# Reading a Nanobody Interface, One Substitution at a Time

## The site and the starting design

One aspartate on the target engages two binder residues at once in the starting model: an arginine through opposite charge and a tyrosine through a hydrogen bond. Beside it lie a greasy patch and an acidic tail, so this small site asks for several kinds of chemistry.

The target is an anti-sigma-factor antagonist from Kosmotoga, possibly one domain of it. The binder is a nanobody, numbered sequentially along the chain shown. Structures and verdicts on binding alike are computed here; nothing has been measured.

Target sequence: MFSFKVVDEKFAIISVEERSRITGKIPAEFKKWFESKKLDTYKAVILDGRNIEFVDSMGIASFISLYKILSQKNIPFAVCGLNSEVRNLFKLLKLDKIFVMDCNSPEDFIKNLGDDSHD

Starting binder, the first parent sequence: DVQLVESGGGLVQPGGSLRLSCAASGRPIRYRQVGWFRQAPGKAREFVVAINYLGNTNDAVSLEGRFTISRDNAKNTVYLQINSLRPEDTAVYYCASRSLFRNTPISVQGSVRYWGQGTLVTVSS

Predicted starting complex, target first:
């Protein structure tokens, strides 16, 4: 269902492997899954949303829960590749104020972050 | 590396307005924290306003909302709009950006990685 990949030892990419509606039991399963991953140790976390067809209120709550974990350490959270229906719903709910959602792919987001190797 | 170049400073009358520009080069600023600081003669550099990686802004409460930051990602440029200028706003204004690998807000001392050269704003009648 969900997969996890690390890029450059800095960036965690979460993918939805099949076209999915984030409803029913999936939001609670997602929350349990990401809590096991120590995502708050990375420089940024990106959810590849290309396979997300729909998100209900519980799905939105699960994304907000992930944001809250990351925000405690000021770790950027991005949800990329959302279809227009999901993205417009997120904007209506002001979720663009808590995570990045205007990226087409995790690679697009990482490219725009750049590399601060001098730290 | 990120290079920051400020422009738009000058002499203005009290009550006037001024827009400063901060042109960035070397790397995109789209998902970066960028802020403005200022330093009046004989005083420490102080925080003015910042825009975070989401585009949310925060300003120093003592400045009463007279300072507005914005970002134009296509031009890789950040702006500072200063309204209702007062003589105490006379200072060198600096654009600042932080490293992505720092988790500290840009308004916190020591979090800034990249500074511009500054642009002088003088407010006098």
């Amino acid at each position: 269902m969900f997969s996890f990949k690390v890029v450059d030892e800095k960036f965690a990419i979460i993918s939805v492997e099949e076209r999915s509606r984030i409803t029913g039991k999936i939001p609670a399963e997602f929350k349990k899954w990401f809590e096991s991953k120590k995502l708050d140790t990375y420089k940024a976390v990106i959810l590849d949303g290309r396979n997300i067809e729909f998100v209900d209120s519980m799905g939105i709550a699960s994304f907000i829960s992930l944001y809250k974990i990351l925000s405690q350490k000021n770790i950027p959270f991005a949800v990329c590749g959302l279809n227009s229906e999901v993205r417009n719903l997120f904007k209506l709910l002001k979720l663009d104020k808590i995570f990045v959602m205007d990226c087409n792919s995790p690679e697009d987001f990482i490219k725009n972050l750049g590399d601060d190797s001098h730290d | 590396d990120v290079q920051l170049v400020e422009s738009g400073g000058g002499l203005v009358q009290p009550g006037g307005s001024l827009r400063l520009s901060c042109a960035a080069s070397g790397r995109p600023i789209r998902y970066r924290q960028v802020g403005w600081f200022r330093q009046a003669p004989g005083k420490a550099r102080e925080f003015v306003v910042a825009i975070n990686y989401l585009g949310n802004t925060n300003d120093a409460v003592s400045l009463e909302g007279r300072f507005t930051i914005s970002r134009d990602n296509a031009k890789n440029t950040v702006y500072l709009q200063i309204n209702s200028l007062r003589p105490e706003d006379t200072a060198v204004y600096y654009c600042a950006s932080r490293s992505l690998f720092r988790n500290t807000p840009i308004s916190v001392q020591g979090s800034v990685r990249y500074w511009g050269q500054g642009t002088l704003v003088t407010v006098s009648s």

The aspartate is target Asp102, met by binder Arg30 and Tyr31 in CDR1. CDR2 covers target Ile98, Phe99 and Val100, while CDR3 reaches toward the tail, which includes Asp115, Asp116 and Asp119.

## The CDR2 patch and its CDR1 neighbor

Trial 1

Problem: What happens when CDR2 takes Tyr53 to Met and Leu54 to Asp, while CDR3 takes Arg113 to Lys?

Solution: Together, these substitutions are predicted to destabilize the complex strongly, so the parent sequence stays. Leu54 had packed on target Ile98, Phe99 and Val100, Tyr53 on Pro76 and Val100, and Arg113 had paired with Asp119. The variant yields no reliable pose. A charged Asp probably suits the greasy patch poorly, though the shares of blame cannot be separated.

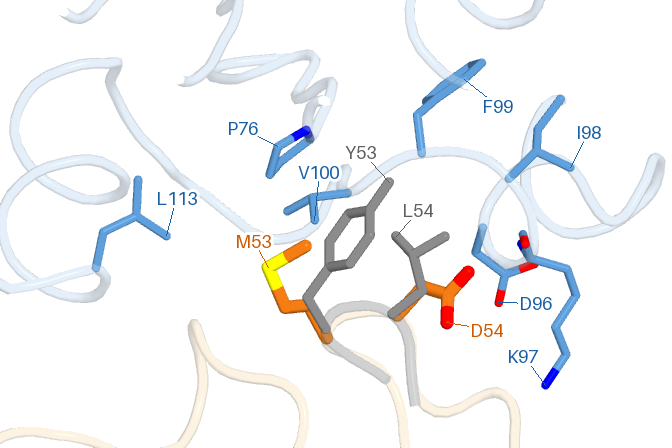
Leu54 to Asp and Tyr53 to Met on the earlier design's pose: old side chains gray, new ones orange, target residues including Ile98, Phe99 and Val100 blue. Throughout, dashed lines are the polar contacts of just the one model drawn; the text counts only contacts that most of the models share.

Trial 2

Problem: Can methionine serve at two contact positions, with Tyr31 to Met in CDR1 and Leu54 to Met in CDR2?

Solution: The pair is expected to hurt badly, and the parent sequence is kept. Tyr31 had packed on target Val100, Phe109 and Asn112 and hydrogen-bonded to Asp102; Leu54 had covered the greasy patch. No trustworthy new contacts can be read. Met lacks the tyrosine's hydroxyl and ring, which may account for part of the loss.

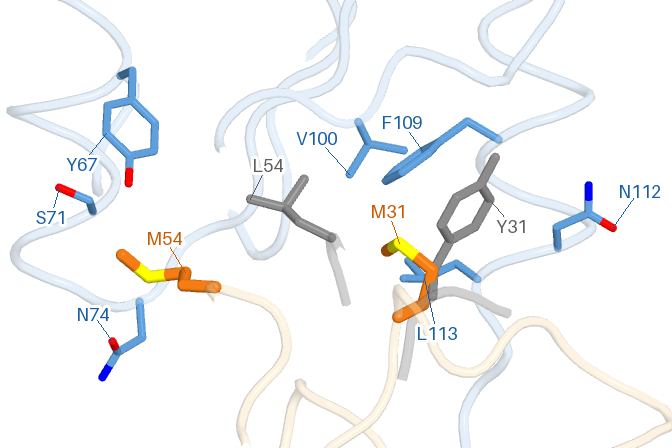
Tyr31 to Met and Leu54 to Met, with target residues including Val100, Phe109 and Asn112.

Trial 3

Problem: Does the surface accept Tyr31 to Asn, Tyr53 to Phe and Leu54 to Tyr, a mix of polar and aromatic changes?

Solution: A large predicted loss follows, and none of the three is carried forward. The parent's contacts at these positions are those described above, and the model offers no dependable replacements. Asn is smaller than Tyr and has no ring to lay against Phe109, a likely cost, but the trial cannot single out one substitution.

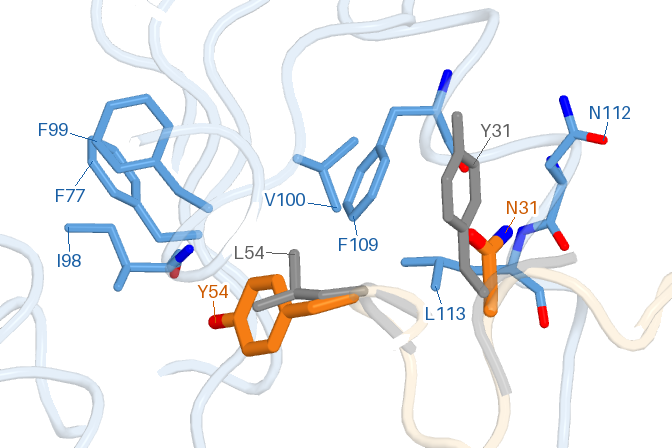
Leu54 to Tyr and Tyr31 to Asn on the earlier design's pose, near target Phe99, Val100 and Phe109.

Trial 4

Problem: With acids nearby, what do two new arginines do, Tyr31 to Arg in CDR1 and Tyr114 to Arg at the end of CDR3?

Solution: This pair is predicted to destabilize the complex, though less drastically than the trials before it. The parent sequence remains. Tyr31 had combined ring packing with a hydrogen bond to target Asp102, whereas Tyr114 had only grazed Asp116. The new pose is unreliable. Losing the aromatic ring at 31 may cost more than the added charge returns.

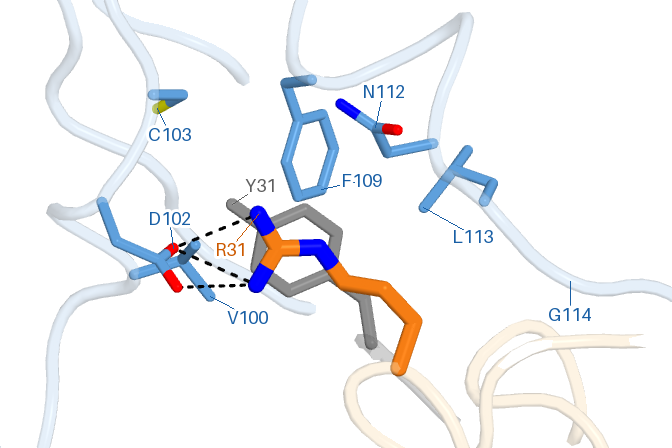
Tyr31 to Arg, with target Asp102, Phe109 and Asn112 among the residues drawn.

## Where CDR3 meets the acidic tail

Trial 5

Problem: What follows from two histidines, Arg32 to His in CDR1 and Ser99 to His in CDR3?

Solution: The pair is expected to help, and both substitutions enter the parent sequence. Arg32 had bonded to the backbone of target Leu113 and paired with Asp116; His32 holds nothing steadily. Ser99 had touched Asp116 and Asp119, while His99 packs on Leu113 and bonds to its backbone. Phe101 also gains Pro76, though Tyr31 loses its bond to Asp102. The larger His99 side chain may offset what position 32 gives up.

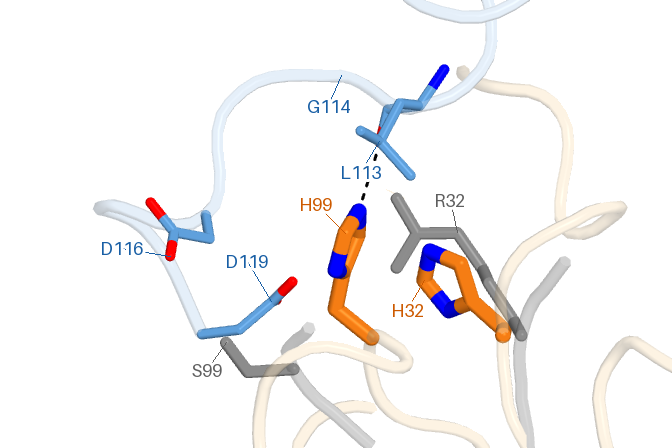
Ser99 to His and Arg32 to His, the old binder laid onto the new pose, near target Leu113, Asp116 and Asp119.

Trial 6

Problem: Would larger or flatter side chains serve, with Leu54 to Trp in CDR2 and Arg113 to Tyr in CDR3?

Solution: They are predicted to destabilize the complex by a wide margin, leaving the parent sequence as it was. Leu54 had packed on target Lys97, Ile98, Phe99 and Val100; Arg113 had packed on His118 and Asp119 and bonded to the backbone of His118. With no credible pose, the cause stays open, but Trp may be too bulky for the space Leu fills.

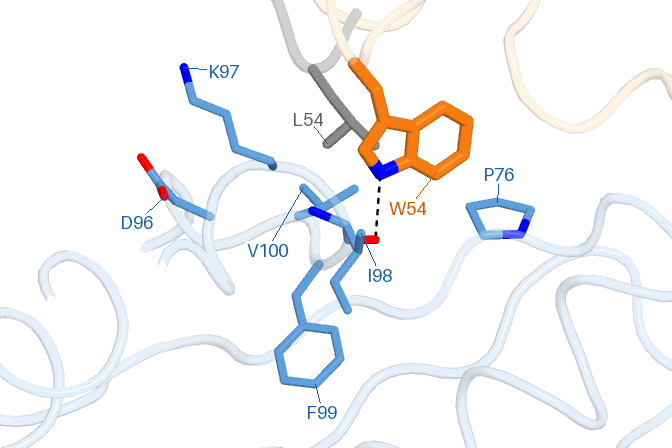
Leu54 to Trp, surrounded by target residues including Lys97, Ile98 and Phe99.

Trial 7

Problem: How does CDR3 fare with Leu100 to Asp and Arg113 to Lys?

Solution: Badly, by the prediction: the loss is large and the parent sequence is unchanged. Leu100 had packed on target Pro76 and Leu113, and Arg113 had held His118 and Asp119. The variant's own contacts cannot be trusted. Lys keeps the positive charge, so the likelier burden is an acid at 100, placed among greasy contacts near an already acidic tail.

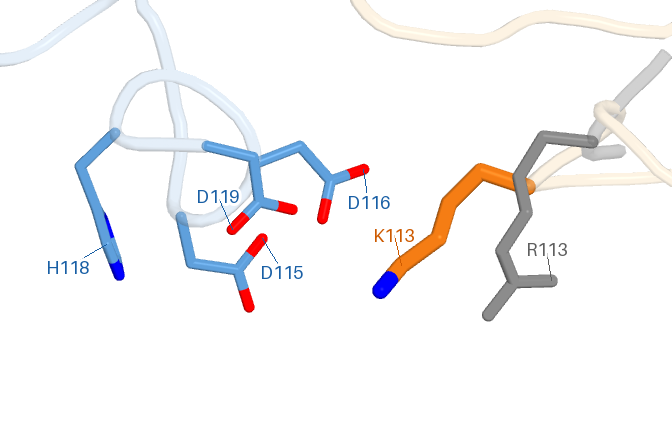
Arg113 to Lys, with target Asp115, Asp116, His118 and Asp119.

Trial 8

Problem: Can the middle of CDR3 take Phe101 to Pro and Arg102 to His?

Solution: The two are expected to hurt, so neither is kept. Phe101 had packed on target Lys43, Pro76, Leu113 and Asp116; Pro101 retains only Lys43. Arg102 had packed on Asp119 and bonded to its backbone, but His102 merely grazes it. His99 also loses its hold on Leu113. A smaller, ringless side chain at 101 plausibly leaves surface uncovered, and the new Arg98 pairing with Asp119 does not make up for it.

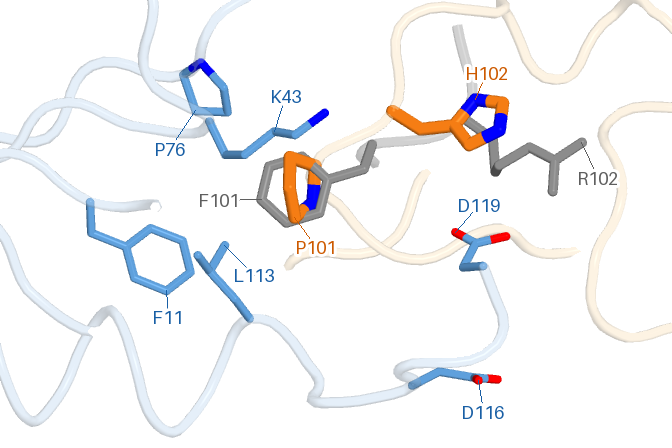
Phe101 to Pro and Arg102 to His, near target Lys43, Pro76 and Asp119.

## The CDR1 edge

Trial 9

Problem: What do Arg27 to Asn and His32 to Arg in CDR1 do, joined by Asn103 to Ala in CDR3?

Solution: The trio is predicted to stabilize the complex, and all three substitutions join the parent sequence. Arg27 had scarcely met target Asp115; Asn27 packs on Gly114 and Asp115 and bonds to the latter's backbone. Arg32, restored, pairs with Asp119 and bonds to the backbone of Asp115. Ala103 packs on Asn74. Opposite charges at 32 and 119 offer one sensible reason, but credit belongs to the set.

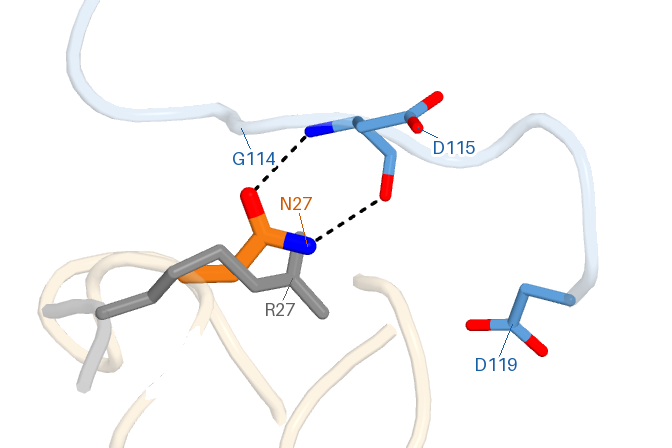
Arg27 to Asn, with target Gly114, Asp115 and Asp119.

Trial 10

Problem: Does position 32 need its charge, or will Arg32 to Gln do?

Solution: Gln is expected to hurt, and here the substitution stands alone, so the effect is its own. The parent sequence keeps Arg32. Its salt bridge with target Asp119 and its bond to the backbone of Asp115 both vanish, leaving Gln32 with a faint touch on Leu113. Gln is polar but neutral, so it cannot replace the charge pairing.

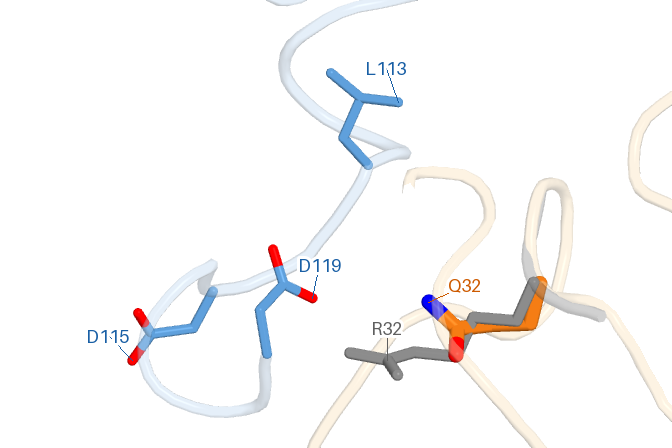
Arg32 to Gln, with target Leu113, Asp115 and Asp119.

Trial 11

Problem: What if Arg30 to Trp puts a large ring in CDR1 while Tyr114 to His alters the end of CDR3?

Solution: A severe loss is predicted, and the parent sequence stands. Arg30 had formed a salt bridge with target Asp102, bonded to its backbone and packed on Asn112; Tyr114 had made only slight contact with His118 and Asp119. No firm pose emerges. Trp carries no charge to answer Asp102, the likelier problem, although the two changes are not separated.

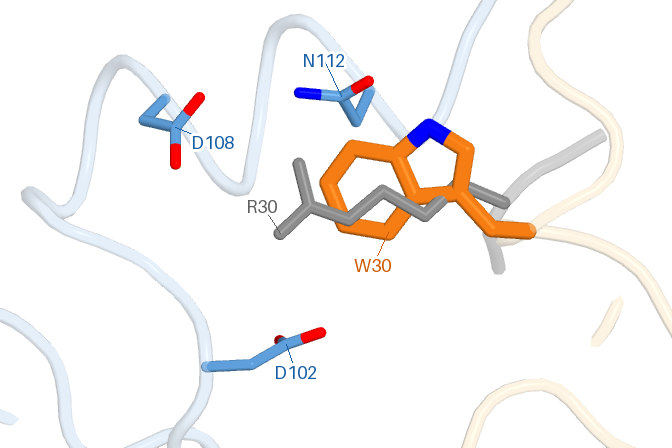
Arg30 to Trp on the earlier design's pose, with target Asp102, Asp108 and Asn112.

Trial 12

Problem: How much rests on one proline, tested by Pro28 to Ala in CDR1?

Solution: A great deal, according to the model: this single substitution is predicted to destabilize the complex strongly, and Pro28 stays. Pro28 had packed on target Asn112, while Ala28 finds no lasting partner. Next door, Asn27 loses its contacts with Gly114 and Asp115. Alanine's smaller size may explain the missing contact, but perhaps not the whole drop.

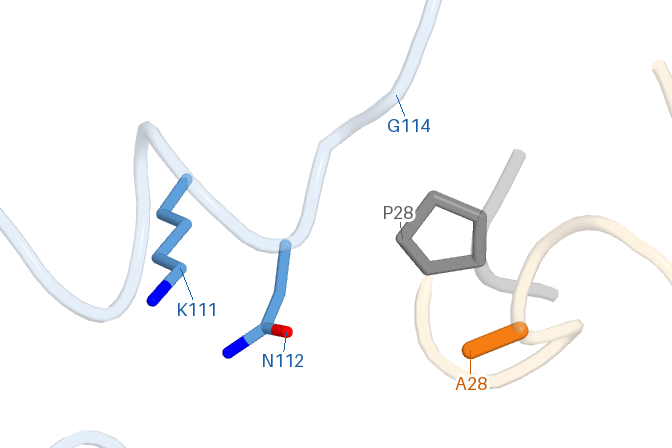
Pro28 to Ala, with target Lys111, Asn112 and Gly114.

Trial 13

Problem: Is more positive charge useful at position 27, with Asn27 to Arg in CDR1 and Arg98 to Lys in CDR3?

Solution: The combination is expected to hurt greatly, and the parent sequence is retained. Arg27 gains a salt bridge with target Asp116, as does Arg32, yet Asn27's contacts with Gly114 and Asp115 disappear, and so does Arg32's bond to the backbone of Asp115. Arg98 had barely met Asp119, and Lys98 does no better. These contacts do not clearly explain so large a fall.

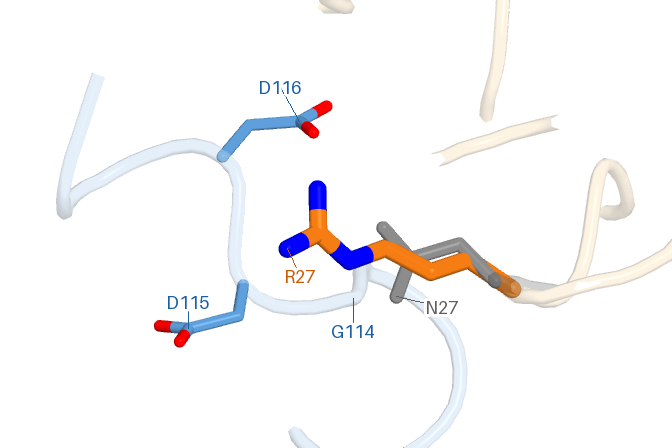
Asn27 to Arg, with target Gly114, Asp115 and Asp116.

## The end of CDR3

Trial 14

Problem: What does Tyr114 to Lys do on its own?

Solution: It is predicted to stabilize the complex, and Lys114 enters the parent sequence. Tyr114 had only brushed target His118 and Asp119, and Lys114 makes no steady contact either. His99 gains a bond to the backbone of Gly114, while Arg32 loses its bond to the backbone of Asp115. The contacts explain little; a positive charge near an acidic tail may help from a distance.

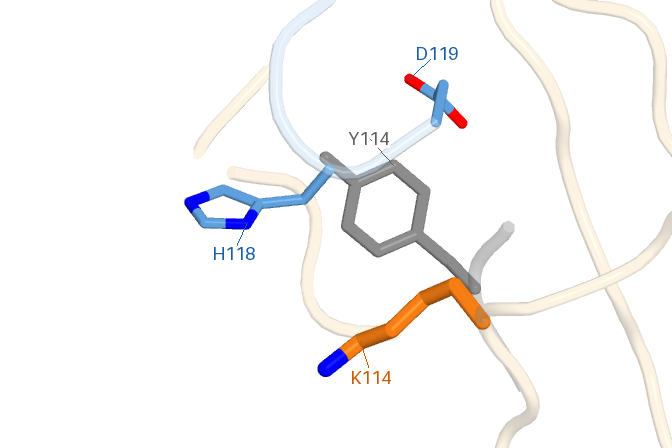
Tyr114 to Lys, with target His118 and Asp119.

## Back to the CDR2 patch

Trial 15

Problem: Could an acid work at the patch after all, with Leu54 to Glu in CDR2 and Arg98 to Lys in CDR3?

Solution: The pair is expected to hurt severely and is not carried forward. Leu54 had packed on target Ile98, Phe99 and Val100, whereas Arg98 had hardly touched Asp119. The variant gives no pose worth reading. Glu's charge is probably costly against greasy neighbors, even with Lys97 close by.

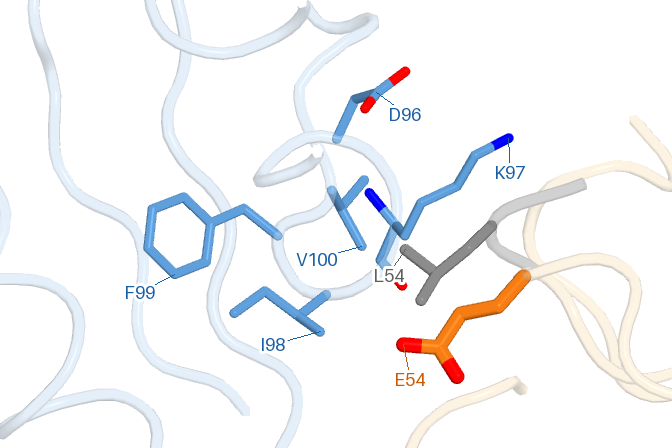
Leu54 to Glu, with target residues including Lys97, Ile98, Phe99 and Val100.

Trial 16

Problem: How does CDR2 respond to Tyr53 to Asp and Leu54 to Phe?

Solution: The model expects a heavy loss, and the parent sequence stays put. Tyr53 had packed on target Pro76 and Val100, beside Leu54 on its patch. Again the new pose is not dependable. Asp removes the ring and adds a charge at 53, a plausible cause, while the part played by Phe54 remains unknown.

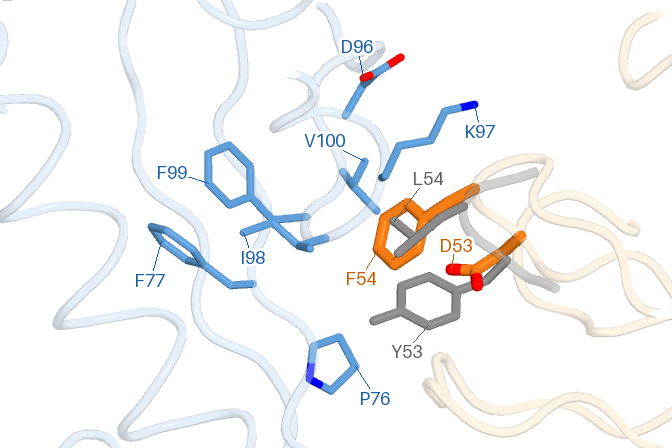
Leu54 to Phe and Tyr53 to Asp on the earlier design's pose, near target Pro76, Phe99 and Val100.

## What this target wants from a binder

The best design carries Asn27, His99, Ala103 and Lys114, with Arg32 back in place, and is predicted to form a far more stable complex than the start: DVQLVESGGGLVQPGGSLRLSCAASGNPIRYRQVGWFRQAPGKAREFVVAINYLGNTNDAVSLEGRFTISRDNAKNTVYLQINSLRPEDTAVYYCASRHLFRATPISVQGSVRKWGQGTLVTVSS

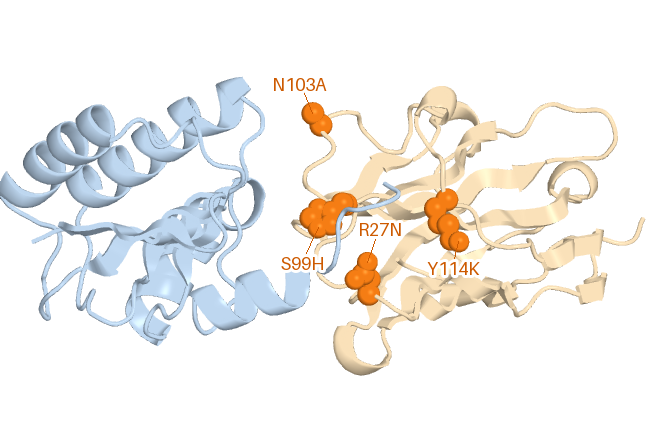
The whole final complex, target pale blue and binder pale orange, with side chains that differ from the start as orange spheres.

At the greasy patch, the predictions favor Leu54, with Tyr53 beside it. Acids, Met and larger aromatics at 54 all accompany large losses, though never alone. Tyr31 is best left as a tyrosine, since Met, Asn and Arg all fail there in company.

Around target Asp102 and the tail, positive charge is favored where it finds a partner. Arg30 meets Asp102 and Asp108, and Arg32 meets Asp119; the Gln test supports Arg32 directly. Charge is no cure-all, as Arg27 shows in its own mixed trial. Asn is the better-supported choice at 27, and Pro28 has clear support from a solo test.

In CDR3, the predictions favor His99 against Leu113, greasy Leu100 and Phe101 near Pro76, and Arg102 at Asp119, though these rest on combined changes. Lys114 earns its place alone. Above all, avoid putting acids against the greasy patch or near the acidic tail, and avoid trimming side chains that already fill their space.